# Minibinder variants against molybdenum cofactor guanylyltransferase

The target is molybdenum cofactor guanylyltransferase.

Target sequence: MILGVVLAGGQSSRFGSDKALATLGGRSLLSRSIGTLNAWCDEVVIAGRESGPETGTTRCISDWPAPGMGPLGGIAAGLRHANENRFDSVLTCSVDSFDLPADLPGLLANPPCFLGDQPVIGHWPANAASVVETILASDSKHSMREFAEAIGATNVKSGAKPANINTPADLAAAEKRNGI

Starting binder sequence: SRRMEEIMERIEELIEELKENGASIELLWEAESFADESADYAFRLPNQTEAEEDLMWAAWDLHYYLKYEEVEYDDLLEYMEEMRDATEAVLAQ

Co-folded model of the target and the binder:
Amino acid sequence: MILGVVLAGGQSSRFGSDKALATLGGRSLLSRSIGTLNAWCDEVVIAGRESGPETGTTRCISDWPAPGMGPLGGIAAGLRHANENRFDSVLTCSVDSFDLPADLPGLLANPPCFLGDQPVIGHWPANAASVVETILASDSKHSMREFAEAIGATNVKSGAKPANINTPADLAAAEKRNGI
Amino acid sequence: SRRMEEIMERIEELIEELKENGASIELLWEAESFADESADYAFRLPNQTEAEEDLMWAAWDLHYYLKYEEVEYDDLLEYMEEMRDATEAVLAQ
């Protein structure tokens, strides 16, 4: 069983509004991410965001051990939830990512692995939880590299880079490229 | 390469702007996007060297720090200096 995790713990204040609620083609970035992972995963959770009207029936979990831990905080929360609920692995994406490859399940079929274009888009075995917990408990930086190397994750090359929505200008550019 | 020299010039400019003017929202947006673009450039280099891989990861570390964490001056400077140092190592090889 695969748990999908939408990483939603990013810093929305710099975007000028709640980025997860920003819309692209009439659907929020959050709704798009949930919908995409639901097509591929047995269950989807949202990490780093409280439940509300925008999350619907999708379960929210808190970043571990606290907010502000970088993407590893949401990855750790997802891996802990997966172990508690007997999932074999976790597939992560960021709420900021747009146009995930349609063949992503095939590209990331053999965990541990990630997209080299955006390392937070990855497939992690549930038993990696102790590794990420150790990194986050240390005084070290919250390094995606350290995590990926410690578990021997494969860097997968995609044919196309998913768009990152970092600013309102990025959102406008994404609408133009996709004719939305 | 010319692109790598441009990356070096830009990270030095961003560090100087941080030291002179602090972490304005415009600086944070520029740095976040720049780190993303630099990481992608390094990732896509054919026959990527160890120094180029180090740059790729330093740029991803800066990008994810800016995207997910509360910015603190000393930490941001450290991330930027690590990316600058990694770029220098690529240029020196």

Nothing here has been tested in the laboratory, and all structures and effects on binding are computed predictions.

## 1. R44E

R44E, in the binder's second helix, leaves predicted binding about the same. Arg44 forms a salt bridge with target Asp117, whereas the glutamate only grazes target Lys161. The bridge appears dispensable here, and the starting design remains the parent sequence.

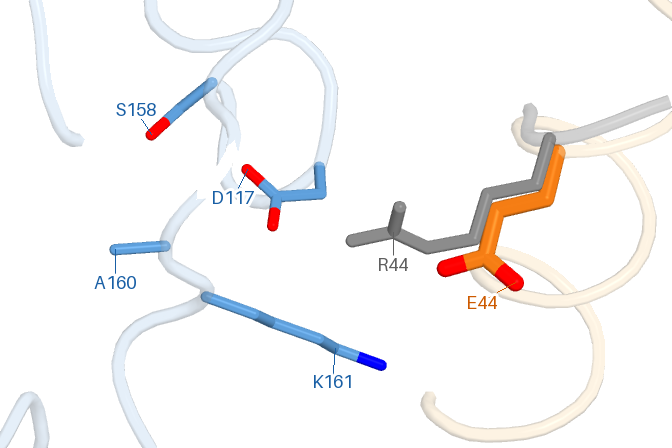
R44E, with the old side chain in gray, the new one in orange, and target Asp117, Ser158, Ala160 and Lys161 in blue. Only one of the repeated predictions is pictured each time, with dashes for its possible hydrogen bonds; only those that persist from model to model count as bonds in the text.

## 2. E78R

With E78R in helix 4, the design is neither a better nor a poorer predicted binder than the parent sequence. Neither side chain keeps a lasting contact with the target, which probably explains why the charge reversal is tolerated. The mutation is not retained.

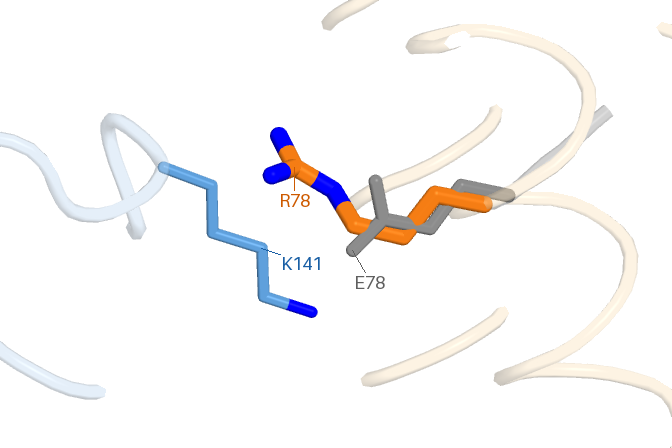
E78R, shown with target Lys141.

## 3. F43K

F43K, in helix 2, gives a poorer predicted binder and is dropped. Phe43 rests against target Gly116, Asp117 and Lys157. Lysine forms a salt bridge with Asp117 but loses the other two contacts, and the new charge pair apparently does not make up for them.

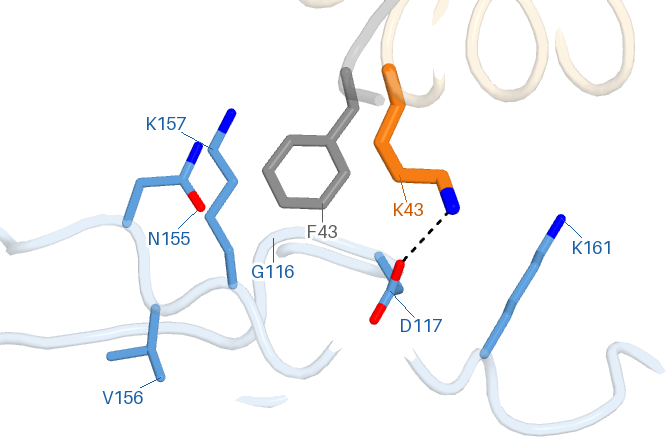
F43K among target residues including Gly116, Asp117 and Lys157.

## 4. Y79M

The helix 4 mutation Y79M yields a comparable predicted binder, so the parent sequence stays. Tyr79 lies against target Lys141, while methionine finds no stable partner. This suggests that the ring contributes little.

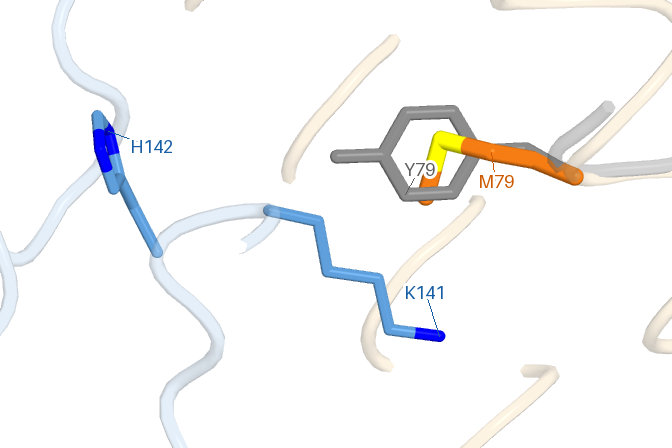
Y79M, shown with target Lys141 and His142.

## 5. F43N

F43N makes a better predicted binder and enters the parent sequence. In place of the ring's packing, Asn43 hydrogen-bonds to target Asp117 and Asn155, keeps contact with Gly116, and bonds through its backbone to Lys157. Elsewhere, binder Trp60 gains a hydrogen bond to the backbone of target Gly116. A short, neutral amide seems to match this polar patch more closely than either phenylalanine or the long, charged lysine.

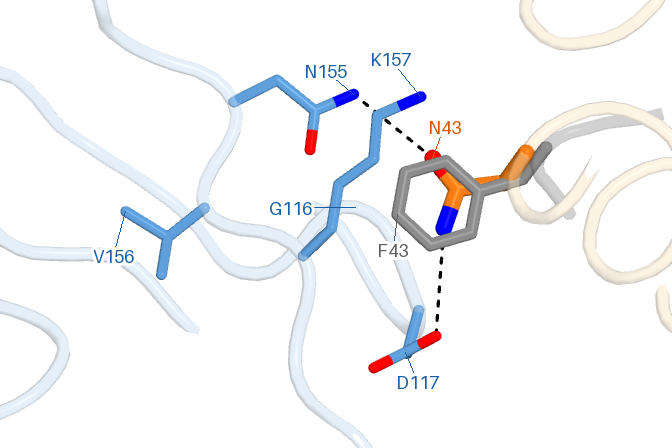
F43N beside target Gly116, Asp117, Asn155 and Lys157.

## 6. Y64K and E82G

Combining Y64K in helix 3 with E82G in helix 4 produces a far poorer predicted binder, and neither is kept. Tyr64 nestles among target Pro71, Pro119, Val120 and Met144 and hydrogen-bonds to the Val120 backbone, whereas lysine only brushes this nonpolar pocket. Gly82 gives up a salt bridge with target Lys141. The loss of pocket contacts is the likelier cause, although the two effects are not separated.

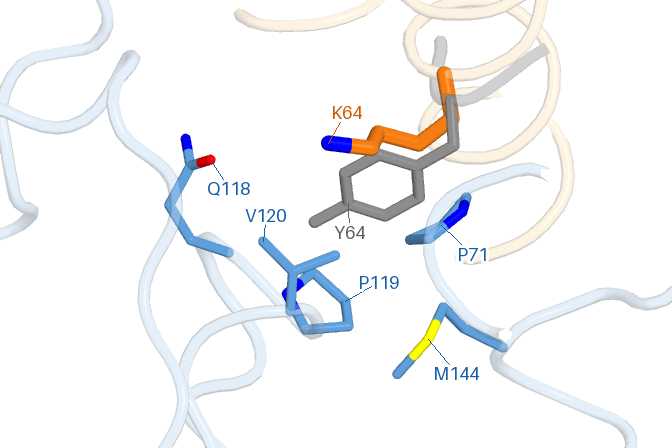
Y64K with target Pro71, Gln118, Pro119, Val120 and Met144.

## 7. W57Q and E69T

The design carrying W57Q in helix 3 and E69T in the following loop is a much poorer predicted binder and is set aside. Trp57 spans target Phe114, Pro119, Met144, Arg145 and Ala148, of which glutamine reaches only Arg145. Thr69 loses the glutamate's packing against target Met69 and Gly70. Removing a broad indole from a largely hydrophobic surface plausibly dominates, but the loop mutation may contribute.

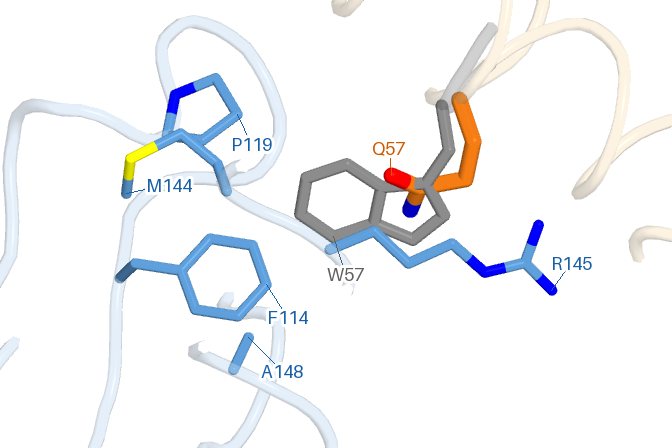
W57Q with target Phe114, Pro119, Met144, Arg145 and Ala148.

## 8. E32A and H63Y

Together, E32A in helix 2 and H63Y in helix 3 give a better predicted binder, which becomes the parent sequence. Ala32 gives up the glutamate's contact with target Asn166. Tyr63 now packs against and hydrogen-bonds to that asparagine, replacing the histidine's bond to target Asn164. Binder Tyr64 also engages target Gln118. The alanine may make room for the larger ring, but neither mutation can be credited alone.

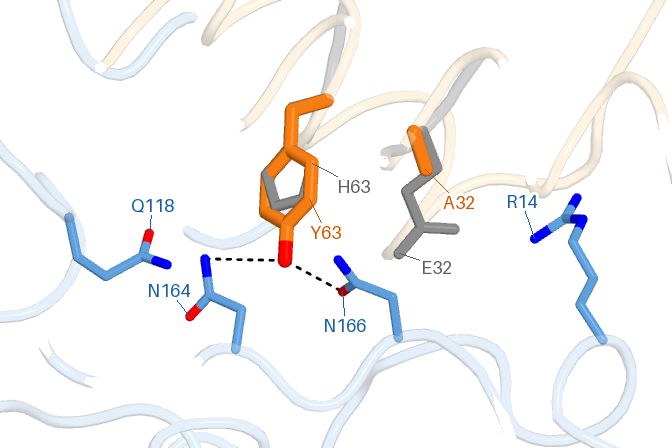
H63Y and E32A with target Arg14, Gln118, Asn164 and Asn166.

## 9. Y63G and E69D

Y63G with the loop mutation E69D results in a far poorer predicted binder, and both are discarded. Glycine loses the tyrosine's hold on target Asn166, while Asp69 preserves a backbone hydrogen bond to target Arg14. The contacts point toward position 63, where glycine may also destabilize the helix, without excluding a role for Asp69.

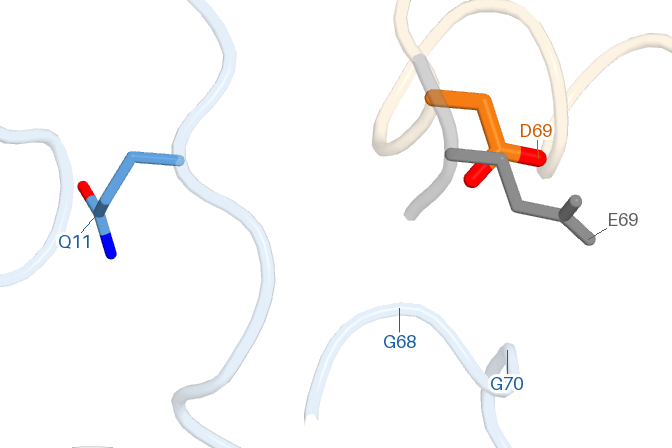
E69D, shown with target Gln11, Gly68 and Gly70.

## 10. Q48W

Q48W, in the loop between helices 2 and 3, makes the design a poorer predicted binder. Gln48 hydrogen-bonds to target Lys157, whereas tryptophan merely leans against it. A polar partner seems to suit this lysine more than added bulk does, and glutamine stays.

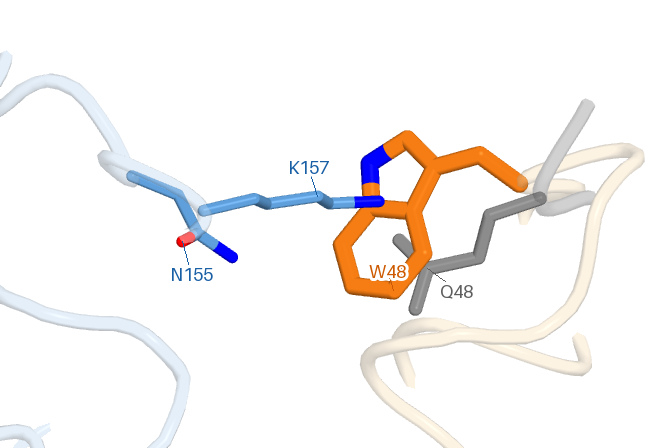
Q48W beside target Asn155 and Lys157.

## 11. Y64R and Y79F

Pairing Y64R with Y79F gives a much poorer predicted binder, and the parent sequence stands. Arg64 retains only target Pro71, losing the tyrosine's other packing and its hydrogen bonds to Gln118 and the Val120 backbone. Phe79 loses contact with target Lys141, but the same loss is tolerated in design 4. The likely problem is therefore a charged, flexible side chain in place of the ring at position 64.

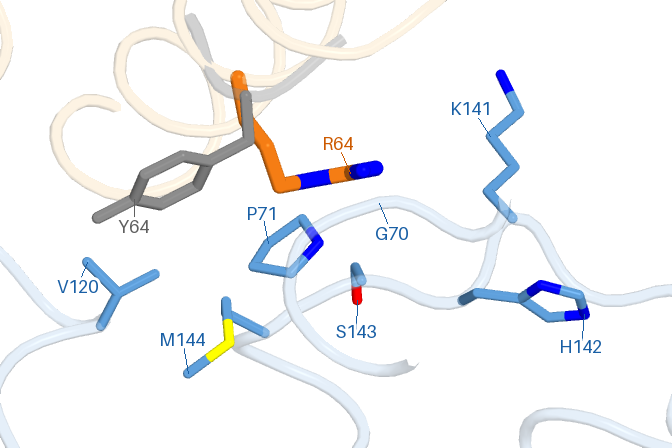
Y64R among target residues including Pro71, Val120 and Met144.

## 12. Y63H and Y68Q

With Y63H and Y68Q, both in helix 3, the design is about as good a predicted binder as the parent sequence, which is kept. His63 only skims target Asn164 and Asn166. Gln68 loses the ring's packing against target Gly9, Gly10, Gly70 and Pro71, and its backbone bonds to Arg14. Binder Glu69 gains a hydrogen bond to target Ser13. These bonds may compensate, but the contacts do not fully explain why losing both tyrosines costs so little.

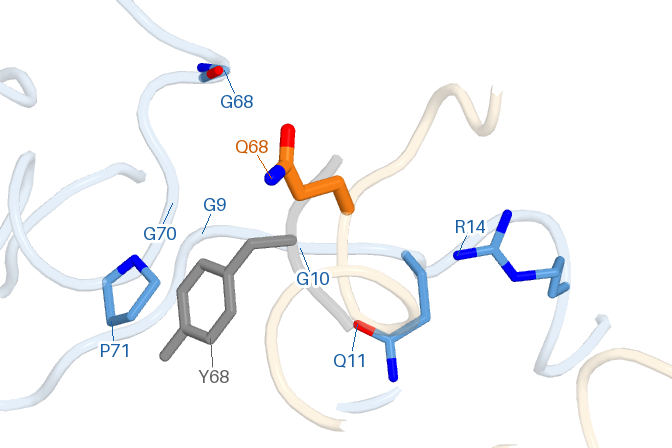
Y68Q with target Gly9, Gly10, Arg14, Gly70 and Pro71.

## 13. Y63A

On its own, Y63A yields a poorer predicted binder and is not adopted. Alanine is too short to keep the packing and hydrogen bond with target Asn166, and binder Trp60 shifts its contacts. Because alanine suits helices, the result suggests that the larger side chain itself matters at position 63.

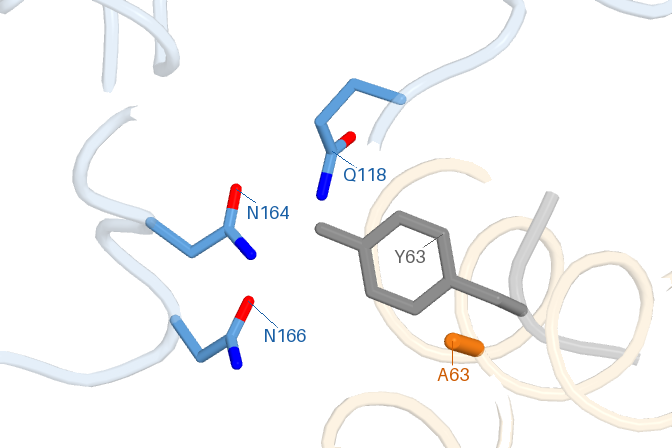
Y63A with target Gln118, Asn164 and Asn166.

## 14. D40V

The helix 2 mutation D40V produces a better predicted binder and is carried forward. Asp40 forms a salt bridge with target Lys161 but also sits near the negative charge of target Asp117. Valine packs against both. Relief of that repulsion, together with the nonpolar contact, probably outweighs the lost bridge.

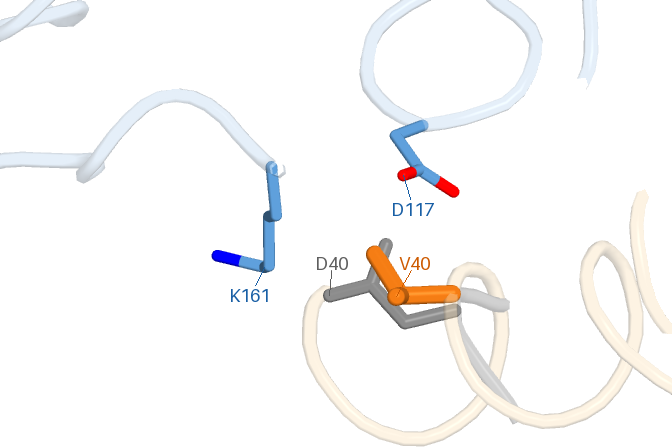
D40V beside target Asp117 and Lys161.

## 15. V71D and Y79Q

V71D, in the loop before helix 4, and Y79Q together give an essentially equivalent predicted binder, and neither is retained. Val71 makes only glancing contact with target Arg14, and aspartate makes no persistent one. Gln79 exchanges packing against target Lys141 for a hydrogen bond to it. Both positions appear peripheral.

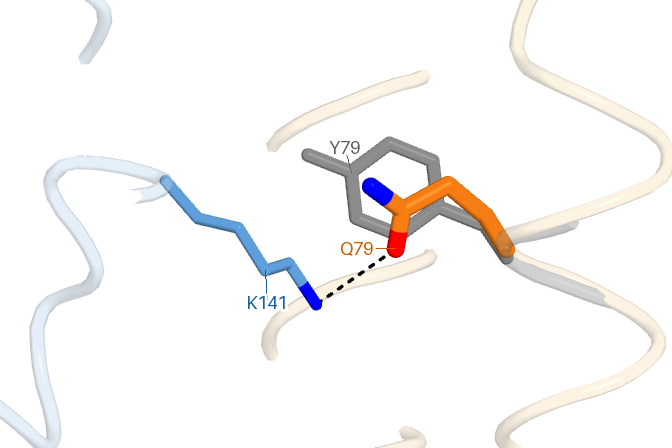
Y79Q, shown with target Lys141.

## 16. V40M

V40M makes neither a better nor a poorer predicted binder, so valine remains. Methionine touches the same target residues, Asp117 and Lys161. An uncharged, nonpolar side chain seems to matter more here than its exact shape.

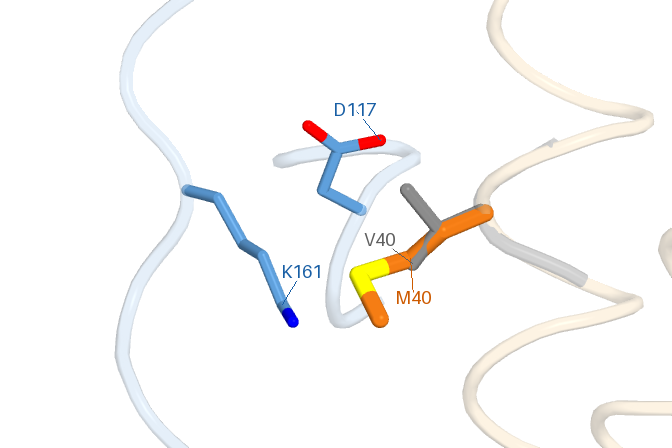
V40M beside target Asp117 and Lys161.

## Final design and target preferences

The best design overall is design 14, which carries E32A, D40V, F43N and H63Y. It is a far better predicted binder than the starting sequence, and its interface is modelled with confidence.

Final binder sequence: SRRMEEIMERIEELIEELKENGASIELLWEAASFADESAVYANRLPNQTEAEEDLMWAAWDLYYYLKYEEVEYDDLLEYMEEMRDATEAVLAQ

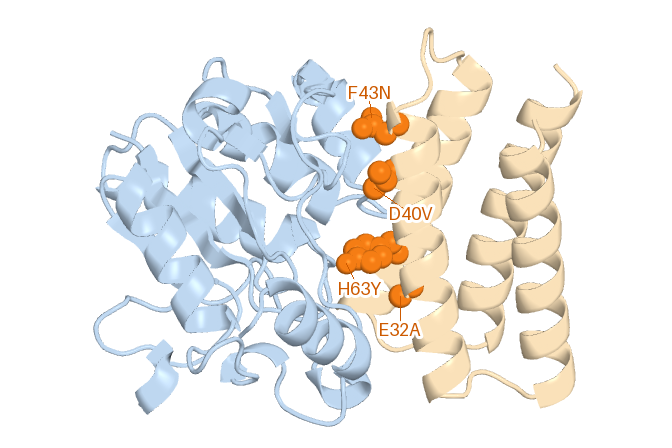
The final complex, with the target in pale blue, the binder in pale orange, and the side chains that differ from the start as orange spheres.

The predictions favor large aromatic side chains on binder helix 3, with Trp57 and Tyr64 covering the nonpolar surface around target Pro119, Val120 and Met144. Every design that puts glutamine, lysine or arginine at one of these sites fares far worse, although each carries a second mutation. Binder Trp60 packs alongside them but is never varied. At position 63, tyrosine reaching target Asn166 is favored over alanine and probably glycine, while histidine is tolerated in combination with Gln68.

Around this core, the predictions favor neutral amides at binder positions 43 and 48 for the polar patch of target Asp117, Asn155 and Lys157, and valine or methionine at binder position 40. Binder positions 44, 71, 78 and 79 appear permissive. Salt bridges alone are a weak guide to predicted binding, and the choices to avoid are aspartate at 40, lysine at 43, tryptophan at 48, very small residues at 63, and loss of the rings at 57 and 64.